A helical minibinder against a thioesterase domain-containing protein

The surface we are looking at belongs to a thioesterase domain-containing protein. The binder covered a patch of beta strands, a loop carrying glycine, arginine and asparagine, and a stretch near the C terminus with an accessible tryptophan. Nothing here was measured: the structures and the outcomes were all computed.

The target sequence: MESIRDYGQYKQENWKMNEKTYGNENYVPSMRLSGVCDSLGVTGKKFGDGECAVTCKISENHLNAGGVAHGGLHSTMLDSALGGALVSLIKKEEWCATAQLDISFLNAAYVGDFLVAEGKVLRRGRNLAHCDGVLSNQDGKIIATAKGTWAIWESKPSSMK

The starting binder, 63 residues long: MTKLEQYQQQIREAAAEAKDAEEFEDLAYPIVMEAIRQLSEDELEEIDALLTEQREEARRRAQ

The two are predicted to dock like this:
Amino acid sequence: MESIRDYGQYKQENWKMNEKTYGNENYVPSMRLSGVCDSLGVTGKKFGDGECAVTCKISENHLNAGGVAHGGLHSTMLDSALGGALVSLIKKEEWCATAQLDISFLNAAYVGDFLVAEGKVLRRGRNLAHCDGVLSNQDGKIIATAKGTWAIWESKPSSMK
Amino acid sequence: MTKLEQYQQQIREAAAEAKDAEEFEDLAYPIVMEAIRQLSEDELEEIDALLTEQREEARRRAQ
């Protein structure tokens, strides 16, 4: 019960504090994390104004065979943060998709670490956007960095059905 | 032809083939995704401008 309430409360709090129209007059941005984020325990921290942050506390379920946090977790967090940053700027009817995500894995993360991925839109054209972001731990140590490019459509392409 | 010019040509061909904006987006999607992998940010600004033009043209034809 607390995970969904805390997650929704956290997102609602961010949206209220950053609730401004971005990209059109009637759009109120909302962020819904994916089922993969739910499965990994990745939760929203901030959403709006071309920025997004997600968090995750590392547990045994996140480890690779070598006993450190899996790079797939880092990738999920950064894709969510960078993509979420773009979602906060596009219209409700618009669709965006990750076309390229380039991640540099710099330091290991361990059970008990609290990770934060912070993404922002660097440059937004009408149909393409460039985002970057950083994944850090509770001490401010940089775990990974990312840059990526998103494509934007007026609506979900039929080819993606 | 440069890579940029090749992708621009492919996008224009997709626009000429598409009957409306929805079909254009479907045809253009794989072209744009590959262009993002192959082109620089400066070159992608030109792709962005062309996409805007072609999307508007496709909408006009649907009217």

At the start, the binder's second helix lay against target residues A99, L128, W153 and M160, while its third helix ran past target R123, R126, N127 and E154. Each step mutated the best design so far, and only predicted improvements were carried forward. Every mutation was in the binder, and every residue numbered above 63 is the target's.

The first step was T52→D. Compared with the starting design, this binder showed essentially no change in predicted affinity. The threonine, on the third helix, had rested against target R126 and hydrogen-bonded to N127. Aspartate gave up that bond for a salt bridge with R126, and binder E22 lost its bond to target S158. The exchanges may have roughly cancelled, and threonine stayed.

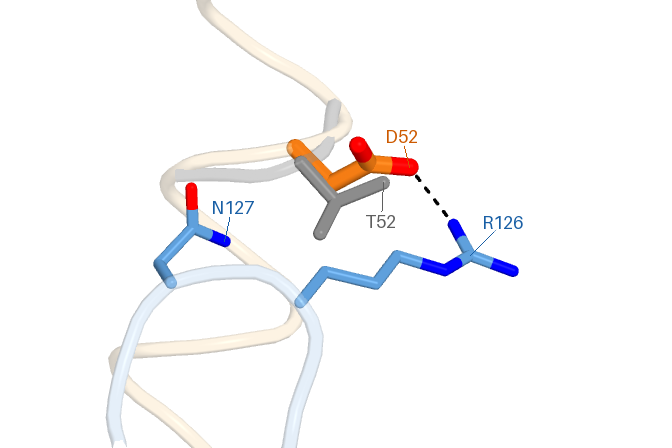
T52→D beside target R126 and N127, with the old side chain in gray, the new one in orange and target residues in blue. Each close-up shows one of several predicted models, with close polar atoms joined by dashes; only those that persist from model to model count as bonds in the text.

The I36→F variant brought no real gain or loss in modelled binding. From the second helix, isoleucine had touched target A99, L128 and T149. Phenylalanine kept A99 and L128 and reached W150 and A151 in place of T149, but binder L44 and D48 each lost some packing. The larger side chain seemed to redistribute contact without improving the fit.

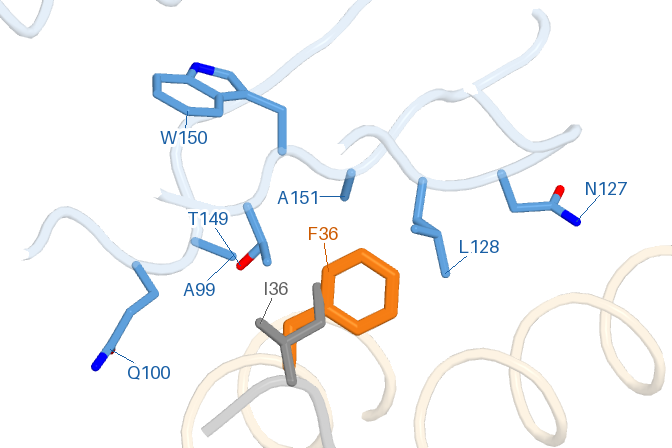
I36→F among target A99, L128, T149, W150 and A151.

Next came D48→Y, and the binder was predicted to underperform the starting design. The aspartate, on the third helix, had sat against the target loop, hydrogen-bonding to the backbone of R126 and N127 and to the N127 side chain. With tyrosine, the binder could not be placed reliably. A small carboxylate is well suited to accepting bonds from backbone amides, and a bulky ring probably could not take over that job.

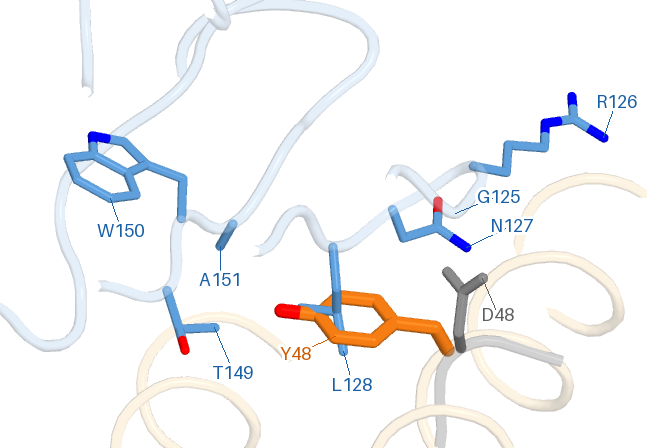
D48→Y, laid onto the earlier design's pose, with target G125, R126, N127 and L128.

In comparison with the starting design, the binder carrying R59→I had about the same computed affinity. Near the end of the third helix, arginine had formed a salt bridge with target E154 while also lying near the positive charge of R126. Isoleucine made no lasting contact, so an attraction and a repulsion disappeared together, perhaps offsetting each other.

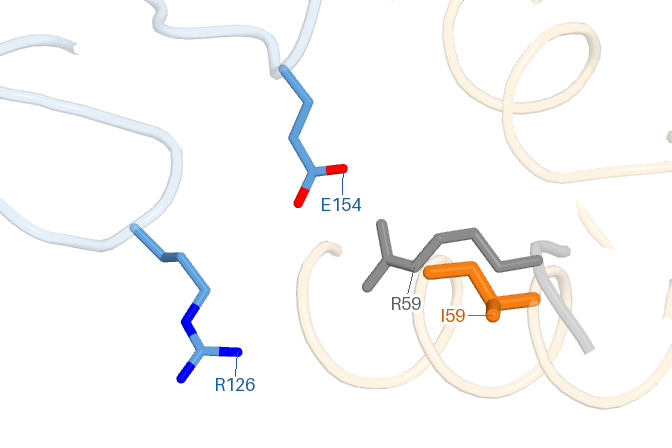
R59→I with target R126 and E154.

The D48→I variant was dropped, as it was predicted to bind worse. Isoleucine is much smaller than tyrosine, yet it too left the binder's position uncertain. Its side chain cannot form hydrogen bonds, which suggests that the target loop needed a polar partner and that bulk alone was not the trouble.

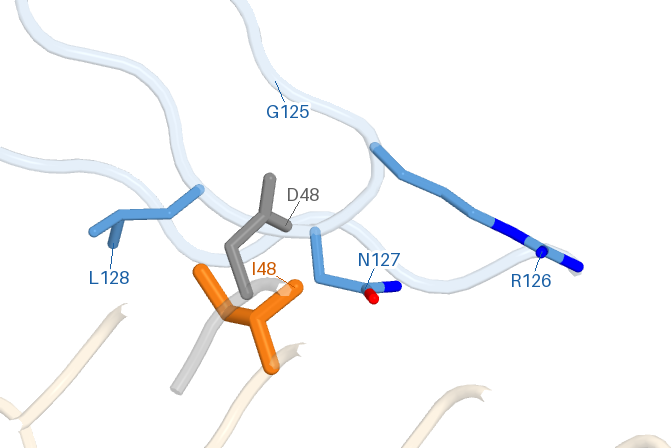
D48→I beside target G125, R126, N127 and L128.

When E45→W was assessed, the binder far outperformed the starting design in predicted binding and became the best design so far. Glutamate, on the third helix, had engaged only target R123, through packing and a salt bridge. Tryptophan still lay against R123 and also spread over R124, G125, L128 and H130. A broad, flat ring can cover backbone and side chains alike, and that coverage was apparently worth much more than the charge pair.

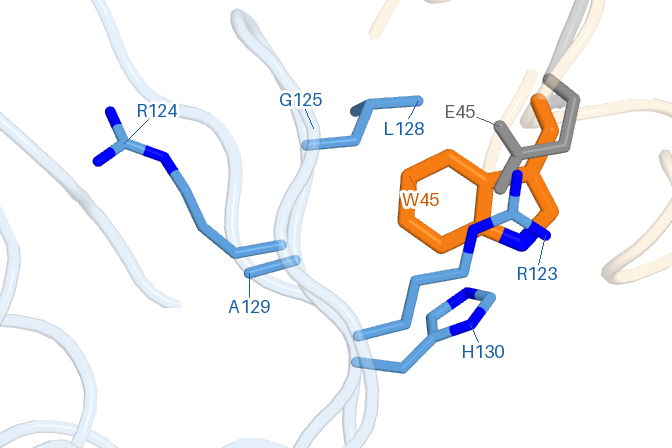
E45→W with target R123, R124, G125, L128 and H130.

Against that new best, the binder carrying W45→Q showed a loss of predicted affinity. Glutamine reached only target R123, and a new contact between binder I36 and target A151 did not compensate. Because glutamine resembles an uncharged glutamate, tryptophan's advantage probably went beyond removing a negative charge.

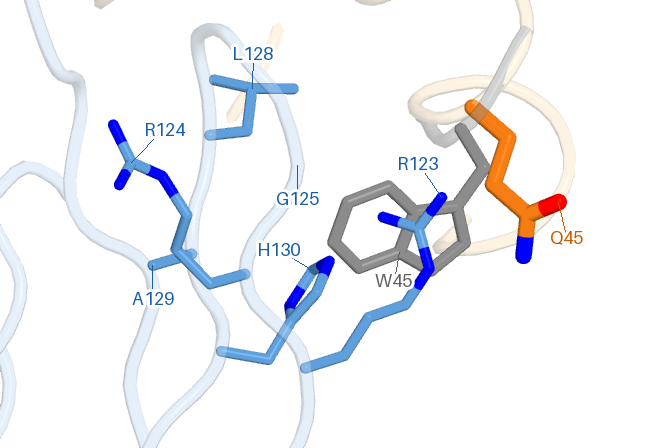
W45→Q with target R123, G125, L128 and H130.

The variant combining E41→D and W45→Y came out about even in modelled binding and was not kept. Tyrosine covered most of the same patch and hydrogen-bonded to target H130 and the backbone of R123. At position 41, early in the third helix, aspartate kept glutamate's contact with H130 and added a hydrogen bond. Binder D42 gained a salt bridge with R123, while I36 and D48 lost contacts with target L128. Another aromatic ring therefore looked acceptable at position 45, although the two mutations could have masked each other.

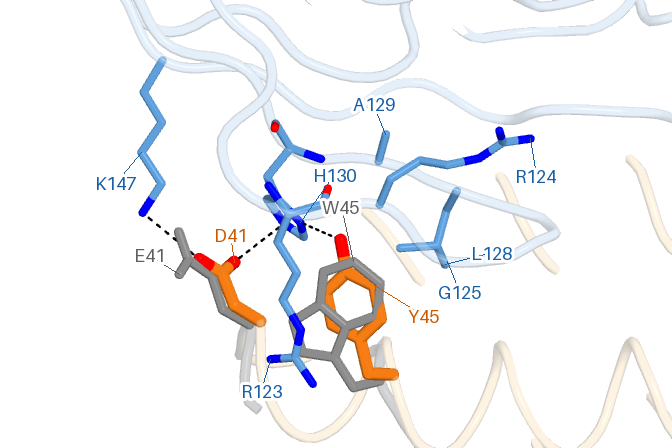
E41→D and W45→Y with target R123, G125, L128 and H130.

Y29→F and E41→S were assessed together; the binder was predicted to outperform the best design so far, and both were carried forward. On the second helix, phenylalanine kept tyrosine's contacts with target W153 and M160 and added P157, a nonpolar setting that should suit a ring without a hydroxyl. Serine hydrogen-bonded to target H130, which glutamate had only leaned on, and binder I36 picked up A151. Either mutation, or both, could have supplied the gain.

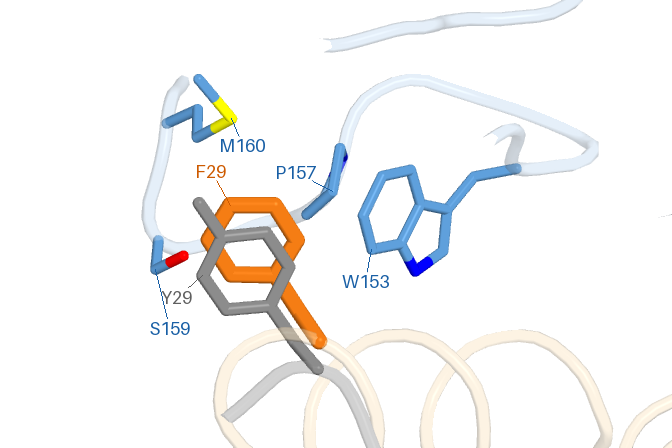
Y29→F among target W153, P157, S159 and M160.

Compared with this design, the binder carrying S41→D had lower computed affinity. Aspartate still touched target H130, but serine's hydrogen bond was gone. Aspartate had made such a bond earlier, alongside Y45, so its fit seemed to depend on its neighbours. Alongside W45, the small neutral hydroxyl was favored.

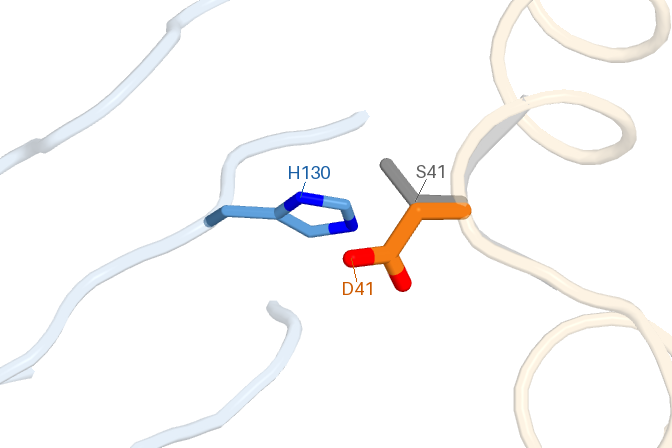
S41→D beside target H130.

The variant with E25→I and R59→W was set aside, with weaker binding predicted. Glutamate 25, on the second helix, had hydrogen-bonded through its own backbone to target W153 and had also bonded to the backbone of E154. Isoleucine lost both bonds and simply rested against W153 and P157. Tryptophan at 59 gave up the salt bridge to E154 and found no stable partner. Binder E56 gained a bridge to target R126, but losses at either mutated site may have outweighed it.

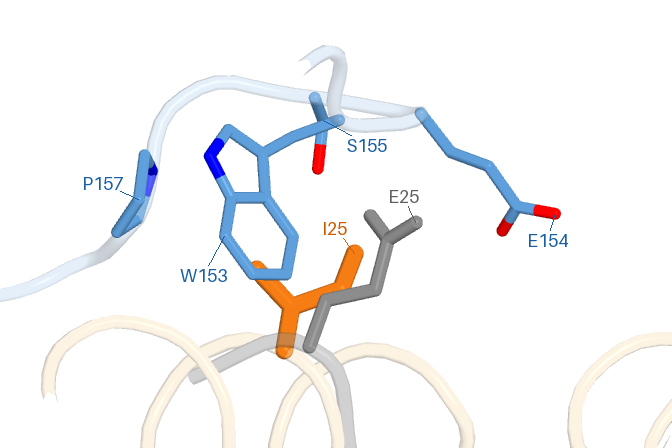
E25→I with target W153, E154 and P157, the old binder laid onto the new pose.

R59→M was then assessed alone, and in the prediction it underperformed the best design so far. Methionine lost the salt bridge with target E154 and put nothing in its place. Why had isoleucine been tolerated there earlier? In the starting design, R59 also lay close to target R126. By this step it no longer did, so removing it plausibly cost an attraction without relieving a repulsion.

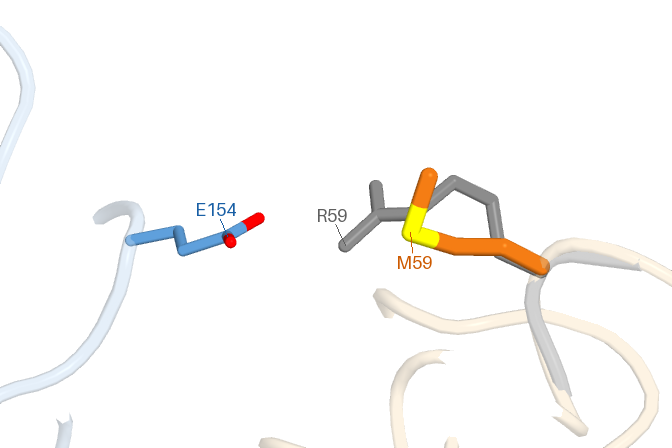
R59→M beside target E154.

Relative to the best design so far, the binder carrying W45→D showed a large loss of predicted affinity. Tryptophan had spanned the target patch between R123 and H130, whereas aspartate yielded no dependable bound arrangement. A short, charged side chain presumably could not cover that surface, even with an arginine nearby to attract it.

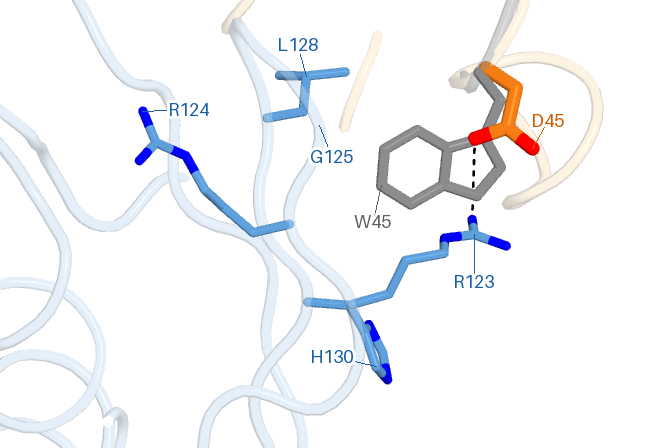
W45→D with target R123, R124, G125, L128 and H130.

The variant with E25→R and M33→Y was dropped, as it was expected to bind far worse. Arginine exchanged the hydrogen bonds to target W153 and E154 for bonds to S155 and S158. On the second helix, methionine had lain against target A99 and W153; tyrosine kept both, added A151 and bonded to the backbone of T98. These contacts do not readily explain so large a loss, and neither mutation can be blamed alone.

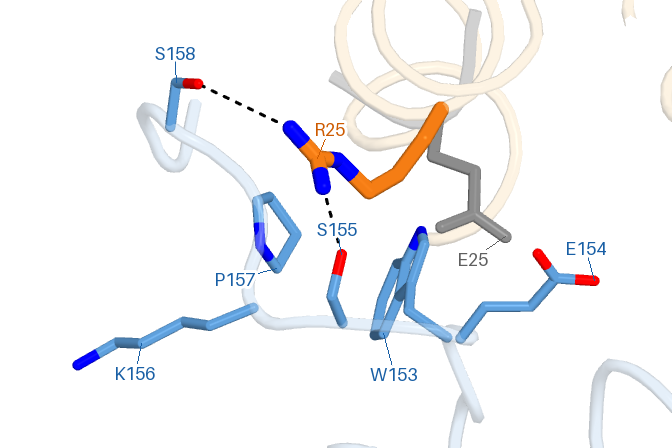
E25→R with target W153, E154, S155, K156, P157 and S158.

With D48→E, the binder fell far short of the best design so far in modelled binding. Glutamate kept the charge and still bonded to the target loop's backbone, now including L128. However, the hydrogen bonds to the N127 side chain vanished, and binder E25 lost its contacts with target E154. One extra methylene may have been enough to shift the binder, which would make side-chain length critical here.

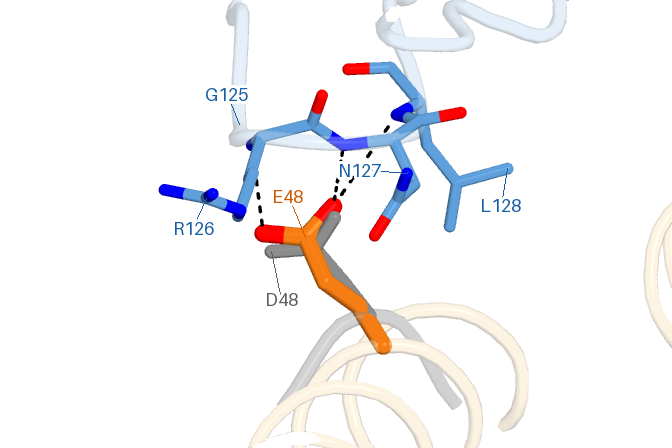
D48→E beside target G125, R126, N127 and L128.

In comparison with the best design so far, the binder carrying R55→I and R59→K had much lower predicted affinity. Arginine 55, on the third helix, had hydrogen-bonded to target N127 and lain against E154; isoleucine touched only R126. Lysine at 59 preserved the E154 salt bridge but came near the like charge of R126. Binder E25, I36 and D48 also lost contacts. Weakened bonding around N127 is a plausible cause, though neither mutation was tried separately.

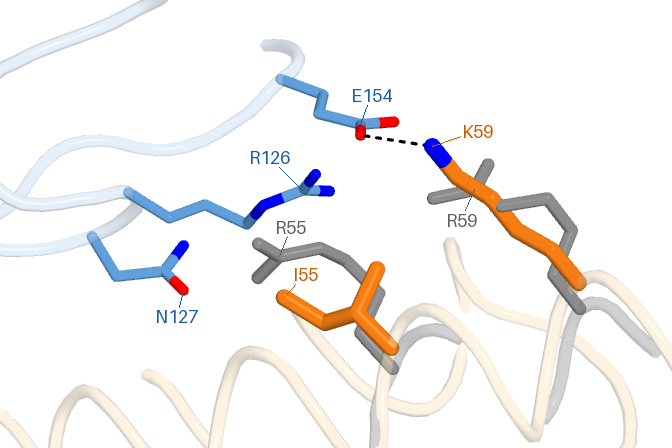
R55→I and R59→K with target R126, N127 and E154, the old binder laid onto the new pose.

The E25→N variant was a keeper, predicted to bind the target better. Glutamate had placed its negative charge near that of target E154. Asparagine hydrogen-bonded to E154 without that repulsion, and it preserved both the packing and the backbone hydrogen bond with W153. The isoleucine and arginine variants, each with a second mutation, had also removed the negative charge but lost the bonds to these residues. The benefit probably came from shedding the charge while remaining a polar partner.

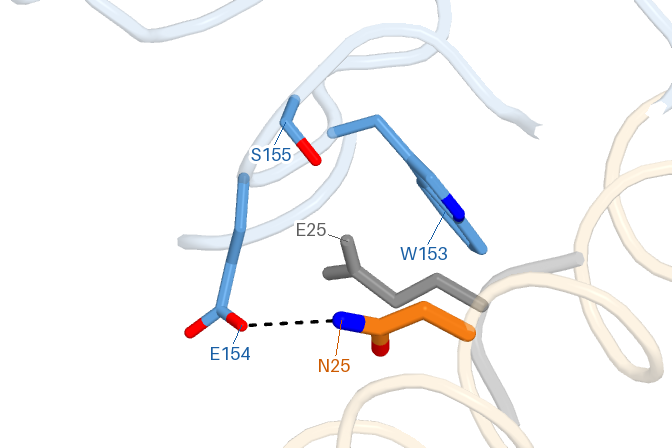
E25→N with target W153, E154 and S155.

V32→L was assessed on that design; it outperformed it in computed binding and was kept. Valine, on the second helix, had touched only target W153. Leucine, longer by one carbon, also reached N127 and A151, and binder R55 gained a salt bridge with E154. The added reach likely filled space between the target's loop and strand.

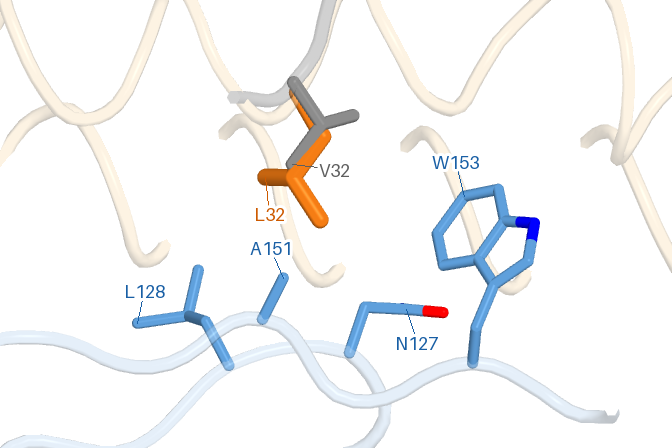
V32→L among target N127, L128, A151 and W153.

That was the best design overall. It carried E25→N, Y29→F, V32→L, E41→S and E45→W, its interface was modelled with confidence, and it was predicted to bind far better than the start.

Its sequence: MTKLEQYQQQIREAAAEAKDAEEFNDLAFPILMEAIRQLSSDELWEIDALLTEQREEARRRAQ

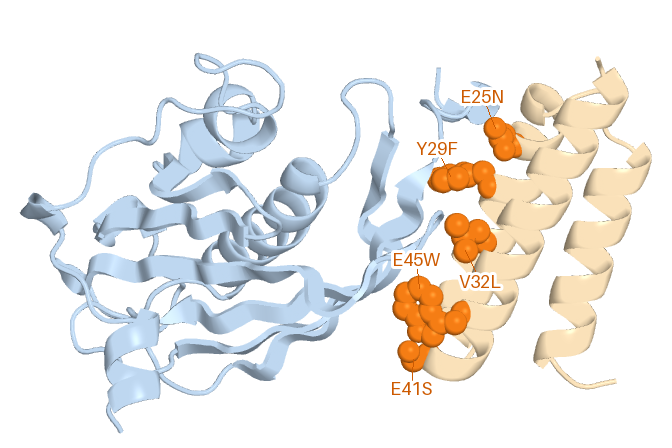
The whole final complex, with the target in pale blue, the binder in pale orange and the side chains that differ from the start as orange spheres.

So what did this target want from a binder? On the third helix, the predictions favored a broad aromatic ring at position 45, covering target R123, G125, L128 and H130, and an aspartate at 48, bonded into the loop at R126 and N127. Around these they favored arginines at 55 and 59 facing target E154, and serine over aspartate at 41 beside H130. On the second helix, they favored surrounding target W153 with a neutral amide at 25, leucine at 32 and phenylalanine at 29. The evidence for positions 29 and 55 came only from paired mutations.

The predictions argued against acidic or amide side chains at 45, against every replacement tried at 48, even glutamate, and against a negative charge at 25 next to target E154. Extra bulk at 36 and a new salt bridge at 52 offered no clear benefit. Overall, they favored covering more of the target's surface while leaving the hydrogen bonds to its loop intact.